Antibody replacements against a phage head-tail connector protein

The target, a phage gp6-like head-tail connector protein from Neisseriaceae: MKFITVEELKLWARIDEDGEPDSFFEALIEAASAVVLDHIGKPEHIGWDLKKPATMPKQVKQAVCLAAAALYADRENGNPLTPAVRAILMPLRSLPYA

The starting antibody Fv: VH: EVQLVQSGPELKKPGASVKVSCKASGYTFTAHVMNWVRQAPGQGLEWMGWIYPQVAHPTYADDFKGRFVFSLDTSVSTAYLQISSLKAEDTAVYYCERITRTSNWGQGTLVTVSS VL: DIQVTQSPSSLSASVGDRVTITCITSTDISDKLNWYQQKPGKVPKLLISGASTLQPGVPSRFSGSGSGTDFTLTISSLQPEDVATYYCLQDKTAPLTFGQGTKVEIK

Co-folded model of the target and the binder:
């Protein structure tokens, strides 16, 4: 599952020129999208049907951009769940016992 | 110098499992995506999927969802392909490839599945 | 999924001939097409990235062209060491898609 495009990430993060193929960015976005979705937990509880892109909360794109940018900036030790990403996702989170 | 060294050839019976290794050196293992590519005897190249090592997130092509599992061990800079419930049609050479502008390929691992 | 149709599936040519191989994609992939060479019994080798960027150490007789949906690999003067199967790969979006390959032989 990818919640943003390579073009959206590059524009948002101001990646003008790079040495990486688009497939690298595709893999990065897929990974960041998975981390964000896992952190949210149950998207159906916030009205997000994964089969219907129009139901995706607008904040998800911003969170995925930030998470992907964090991984890109530090390819050795980067953490996609930065404080900014966690703050954006807090209202969207569903917990099993909350 | 970037090197991807894969494990040796495997001969298996149908229903068995196999785990192919791909040991990377010469670069920061977590900085680059690892592709897996299959080539059946006399056939073309087929993209199986990739794994993003920094968060160990695999993505599979549709035909490889299920019995095929990508994993890794960053402490030894090694990617793995595990195939369960082997079938005769799984007989192929399996390549790991580092996704970069220059592209780096492992030497391939022949997996032969026969009765 | 992006379909990639590579043609011809095989060809036979004389040393010195100009050889062209084409890949056509089902949707616009900009310049995100790579060309690989696989000599018999060897691992694939990247020849051209981004439709037209020749990799270091690749002879200048190899060239790539195209953008959008139509892409061409050209060998300006075929040499005996060019006997191989050539593959294109669309690298725009997953699932990544190889062409079926073109086997190039010497007459």
């Amino acid at each position: 599952m990818k919640f943003i495009t390579v073009e959206e990430l590059k524009l948002w993060a101001r990646i003008d020129e790079d040495g990486e193929p688009d497939s690298f960015f595709e893999a990065l976005i897929e990974a960041a999208s998975a981390v964000v979705l896992d952190h949210i937990g149950k998207p159906e509880h916030i009205g997000w049907d994964l089969k219907k892109p129009a139901t995706m909360p607008k904040q998800v794109k911003q969170a995925v951009c930030l998470a992907a940018a964090a991984l890109y900036a530090d390819r050795e030790n980067g953490n996609p769940l930065t404080p900014a990403v966690r703050a954006i996702l807090m209202p969207l989170r569903s917990l099993p016992y909350a | 110098e970037v090197q991807l060294v894969q494990s040796g050839p495997e001969l298996k019976k149908p229903g068995a499992s196999v785990k192919v290794s791909c040991k990377a050196s010469g670069y920061t293992f977590t900085a680059h995506v690892m592709n897996w590519v299959r080539q059946a005897p006399g056939q073309g190249l087929e993209w199986m999927g990739w794994i993003y090592p920094q968060v160990a997130h695999p993505t599979y092509a549709d035909d490889f969802k299920g019995r095929f599992v990508f994993s890794l061990d960053t402490s030894v800079s090694t990617a793995y392909l595990q195939i369960s419930s082997l079938k005769a049609e799984d007989t192929a050479v399996y390549y790991c490839e580092r996704i970069t502008r220059t592209s780096n390929w492992g030497q391939g691992t022949l997996v032969t599945v026969s009765s | 999924d992006i379909q990639v149709t590579q043609s011809p599936s095989s060809l036979s040519a004389s040393v010195g001939d100009r050889v062209t191989i084409t890949c056509i994609t089902s949707t616009d992939i900009s310049d995100k097409l790579n060309w690989y060479q696989q000599k018999p019994g060897k691992v694939p080798k990247l020849l051209i990235s981004g439709a037209s960027t020749l990799q270091p150490g690749v002879p200048s007789r190899f060239s790539g062209s195209g953008s959008g949906t139509d892409f061409t690999l050209t060998i300006s003067s075929l040499q005996p060491e060019d006997v191989a199967t050539y593959y294109c790969l669309q690298d725009k979006t997953a699932p990544l898609t190889f062409g079926q390959g073109t086997k190039v032989e010497i007459k």

The site spans the target's helical stretch from D22 to A34, with K2, E7, the loop at E17 to P21 and the region from L71 to P80 around it. Antibody residues are marked VH or VL and numbered sequentially along each chain; unmarked residues are the target's. All structures and binding effects here are computed, and however plausible they seem, none has been measured.

Q: What does VH H32->Y, in CDR-H1, do to the starting design?

A: Predicted binding is about the same. The histidine only grazes E20 and R75, and the larger tyrosine adds just a light touch on F24. The start remains the running best.

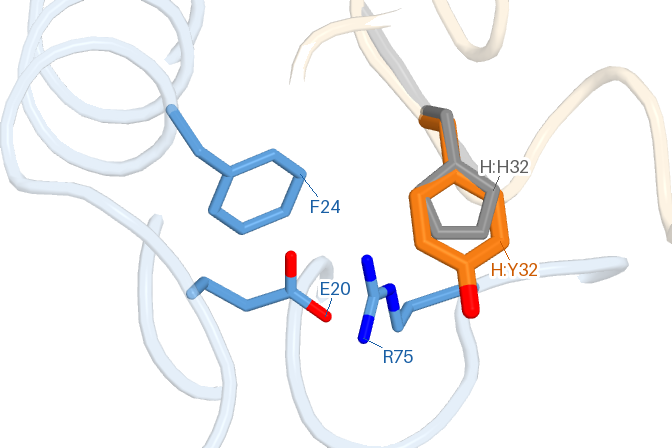
VH H32->Y near E20, F24 and R75, with the old side chain gray, the new one orange and target residues blue. The close-ups each come from a single predicted structure, whose polar contacts are dashed; only those that persist from model to model count as bonds in the text.

Q: How does VH H32->Y / VH I99->V fare?

A: This mutant is a poorer predicted binder and is dropped. VH I99, in CDR-H3, rests against P21, S23 and F24, whereas valine, one carbon shorter, keeps only P21. Since the tyrosine alone made little difference, the valine's shorter reach is the likely cause.

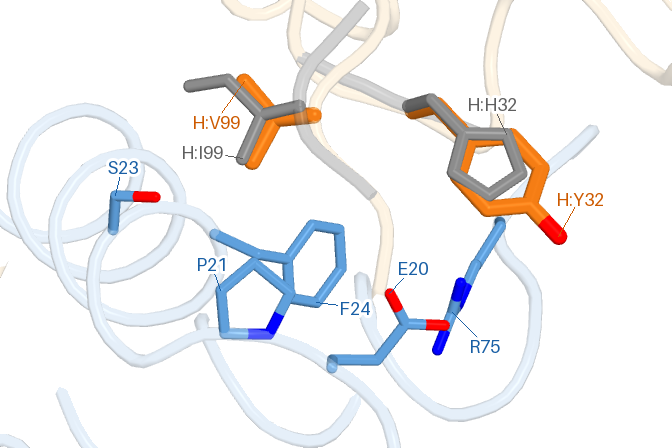
VH H32->Y / VH I99->V with E20, P21, S23, F24 and R75.

Q: What happens with VH T100->W, in CDR-H3?

A: It makes a poorer predicted binder. The threonine merely brushes P21, while tryptophan lies against E20 and R75. Elsewhere, though, VH I99 loses S23, VH Y52 loses A27 and VH V55 loses P80, so the bulky ring may unsettle the wider fit. Threonine stays.

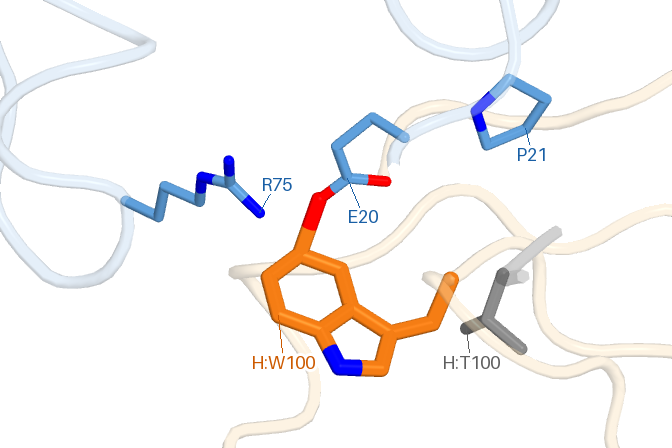
VH T100->W with E20, P21 and R75.

Q: And VH Q54->H, in CDR-H2?

A: The result is a poorer predicted binder. Glutamine leans on L71 and R75 and hydrogen-bonds to the backbone of D74 and G78. Histidine keeps L71 and G78 but trades D74 and R75 for the E76 backbone and N77, and VH T30 loses its bond to the R75 backbone. The flexible amide seems to suit this loop better than a ring, and it is retained.

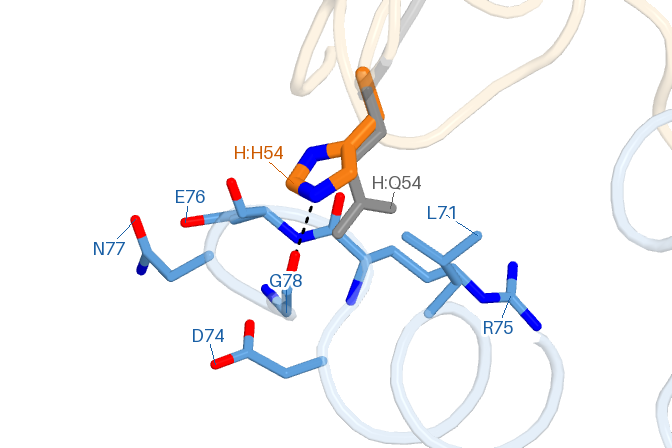
VH Q54->H with L71 and the loop from D74 to G78.

Q: What comes of VH T59->I, also in CDR-H2?

A: A poorer predicted binder, which is set aside. Both side chains sit against E30, but isoleucine is larger and wholly nonpolar. It may crowd this acidic spot, as VH V33 also slips off F24 and VH Y52 off A27.

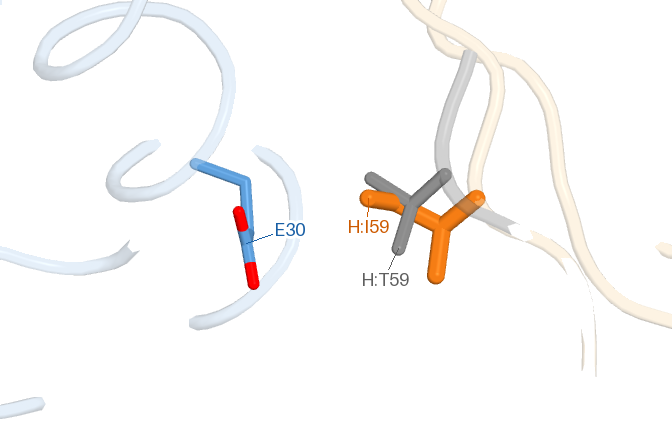
VH T59->I beside E30.

Q: How does VH I99->V / VL A94->R compare?

A: The pair gives a poorer predicted binder, so the start stands. Valine again loses S23 and F24. In CDR-L3, arginine forms a salt bridge with E30, but the backbone hydrogen bond from VL A94 to E26 goes, as does the bond from VL T93 to K2. Either replacement could contribute.

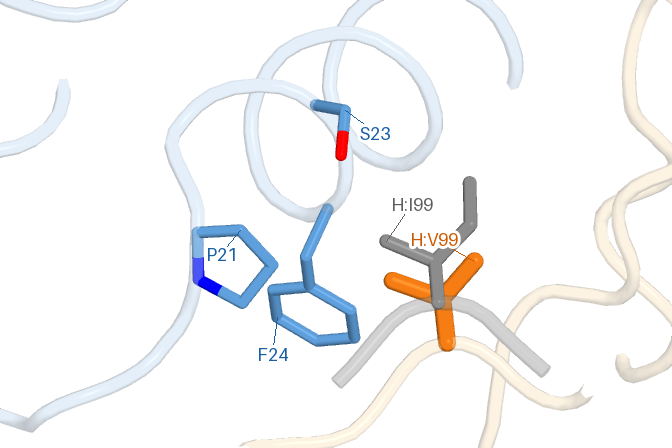
VH I99->V with P21, S23 and F24.

Q: What about VH H32->Y / VL Q55->L?

A: This is a better predicted binder, and it becomes the running best with both replacements. The tyrosine skims E20, F24 and R75, just as it did alone, which points to the CDR-L2 leucine or the combination. Neither side chain at VL 55 holds a steady contact with the target, so the contacts leave the gain unexplained.

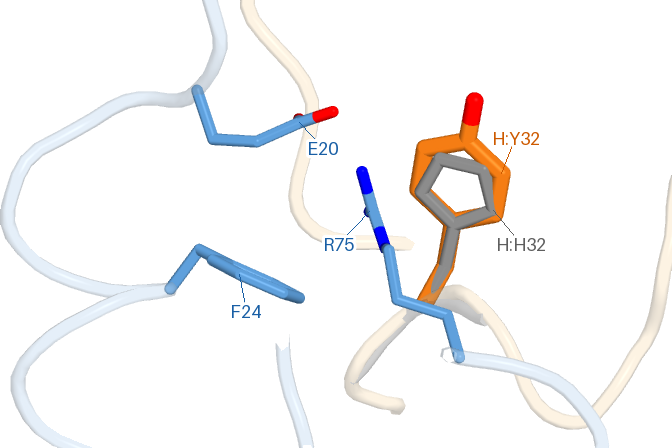
VH H32->Y with E20, F24 and R75.

Q: Where does VH V33->L / VL D91->S lead?

A: To a far poorer predicted binder, which cannot be placed reliably on the target and is discarded. In the running best, VH V33 nestles against F24 and A27, while VL D91 lightly touches D22 and S23. Leucine may be too long for that snug spot, but there are no dependable new contacts to check, and the two effects cannot be separated.

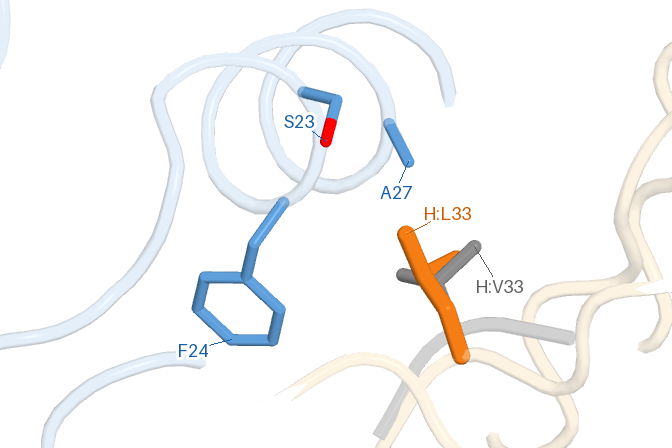
VH V33->L with S23, F24 and A27.

Q: What is the effect of VH Q54->K / VH H57->V?

A: The mutant is a far poorer predicted binder, and neither replacement is kept. Lysine still meets L71, but bonds to the backbone of R75 and E76 instead of D74 and G78. VH H57 lies across E30, A31 and A34, where valine only just reaches A34. VH Y52 also loses F24 and A27. CDR-H2 appears to loosen on both loop and helix, with each replacement's share unknown.

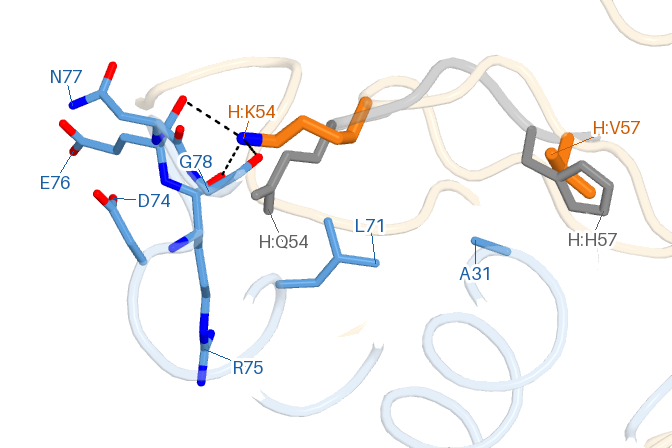
VH Q54->K / VH H57->V with A31, L71 and the loop from D74 to G78.

Q: How does VL A94->R do on its own?

A: It yields a poorer predicted binder than the running best, so alanine stays. The salt bridge to E30 forms again, at the cost of the backbone bond to E26, the VL T93 bond to K2 and the VH T59 contact with E30. An exposed charge pair apparently does not repay the disturbance to CDR-L3.

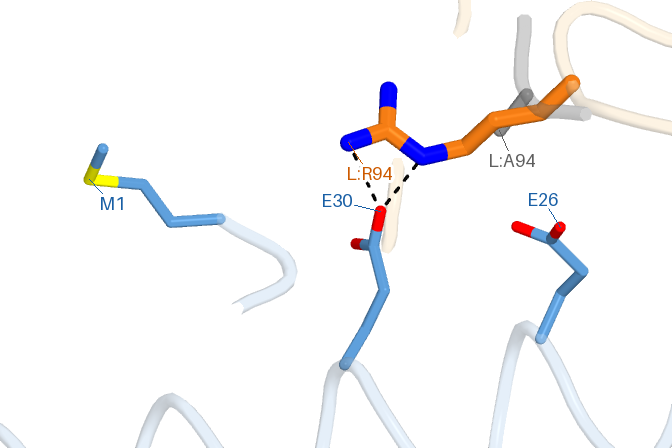
VL A94->R with M1, E26 and E30.

Q: What follows from VH P53->V, in CDR-H2?

A: A far better predicted binder, which takes over as the running best. Neither proline nor valine is in steady contact with the target. VH V55 loses P80 and VL K32 comes near the like-charged K10, but poorer mutants show those shifts too, so they do not explain the gain. Removing proline's backbone constraint may help the loop position its neighbours, VH Y52 and VH Q54.

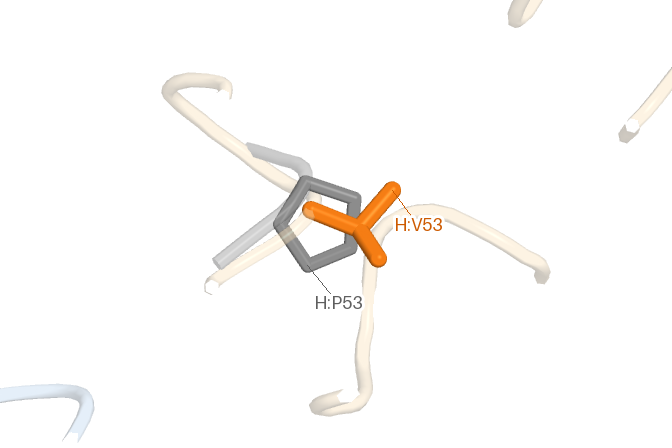
VH P53->V, with no target residue close enough to be drawn.

Q: What does VH Y32->S / VH Q54->G do?

A: It produces a poorer predicted binder and is not carried forward. Serine gives up the tyrosine's faint contacts, glycine gives up L71, R75 and the D74 backbone bond, and VH A31 loses its backbone bond to R75. The hold on this loop probably suffers, though neither replacement is isolated.

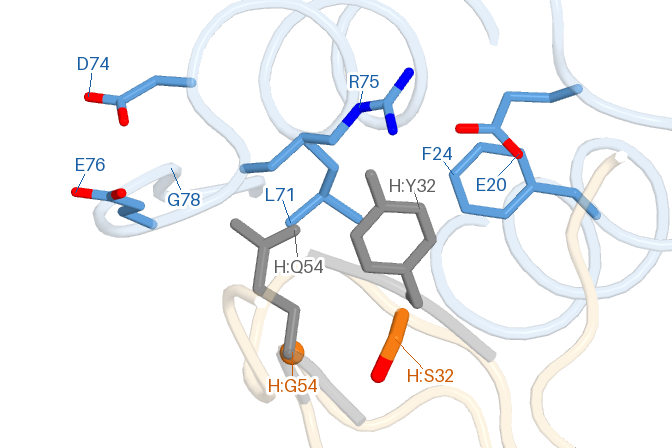
VH Y32->S / VH Q54->G with E20, F24, L71, D74, R75, E76 and G78.

Q: How about VH T59->G / VL D91->P?

A: Predicted binding hardly changes, and the running best stands. Glycine loses the hydrogen bond that threonine now makes to E30, while proline, like the aspartate, has only glancing contacts around D22 and S23. The salt bridges from VL K32 to D22 and VL K92 to E7 disappear. New contacts, VH W50 with E30 and VL L96 with S23, may compensate.

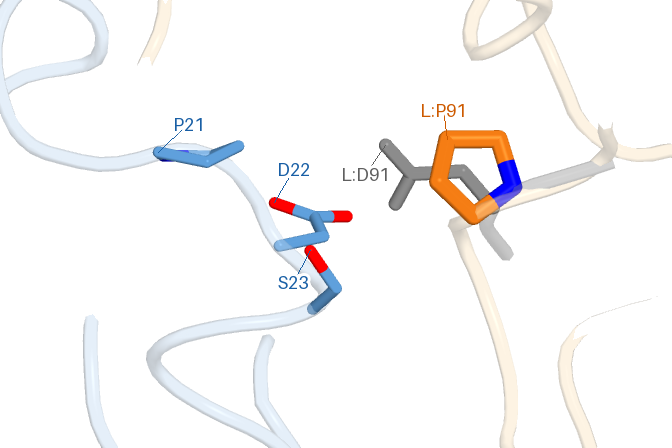
VL D91->P with P21, D22 and S23.

Q: What happens with VH R101->N, in CDR-H3?

A: The mutant is neither a better nor a poorer predicted binder, so arginine remains. It hydrogen-bonds to the backbone of E17, G19 and E20, whereas the shorter asparagine simply rests against E20. Those bonds may be worth little, or be offset by new ones from VH T28 to E76 and VL D91 to S23.

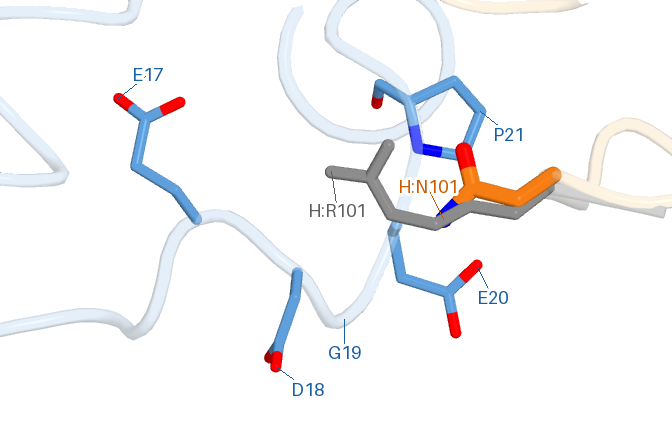
VH R101->N with the loop from E17 to P21.

Q: And VH Y52->A / VH T100->D?

A: This pair makes a poorer predicted binder and is left behind. The VH Y52 ring covers F24, A27, L28 and A31, while alanine scarcely reaches A27 and A31. Aspartate, like threonine, only skims E20 and P21. Lost hydrophobic contact is a plausible cause, but a negative charge near E20 could also contribute.

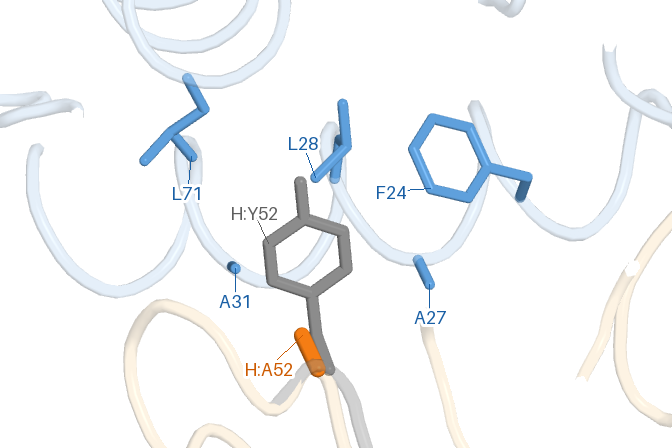
VH Y52->A with F24, A27, L28, A31 and L71.

The overall best carries VH H32->Y / VH P53->V / VL Q55->L. It is a far better predicted binder than the start, with a confidently modelled interface.

Its sequence: VH: EVQLVQSGPELKKPGASVKVSCKASGYTFTAYVMNWVRQAPGQGLEWMGWIYVQVAHPTYADDFKGRFVFSLDTSVSTAYLQISSLKAEDTAVYYCERITRTSNWGQGTLVTVSS VL: DIQVTQSPSSLSASVGDRVTITCITSTDISDKLNWYQQKPGKVPKLLISGASTLLPGVPSRFSGSGSGTDFTLTISSLQPEDVATYYCLQDKTAPLTFGQGTKVEIK

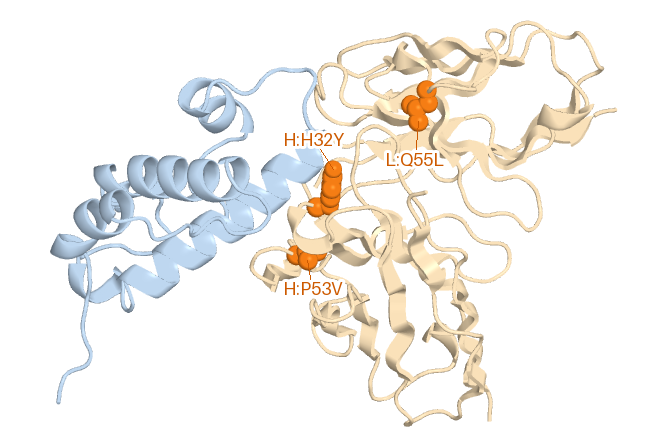
The final complex, with the target pale blue, the antibody pale orange and side chains that differ from the start as orange spheres.

For this target, the predictions favor close hydrophobic cover of the helix from S23 to A31: valine at VH 33, aromatic rings at VH 50 and VH 52, and isoleucine at VH 99, with VH H57 alongside. They favor glutamine at VH 54 against L71, D74 and R75, and alanine at VL 94, which preserves the bonds from CDR-L3 to E26 and K2. Away from direct contact, they favor valine over proline at VH 53, and leucine at VL 55 together with tyrosine at VH 32. The salt bridges to D22 and E7 and the bonds from VH R101 look more negotiable. The predictions argue against shortening VH I99, and against adding bulk with isoleucine at VH 59, tryptophan at VH 100 or arginine at VL 94, even where it brings a new contact.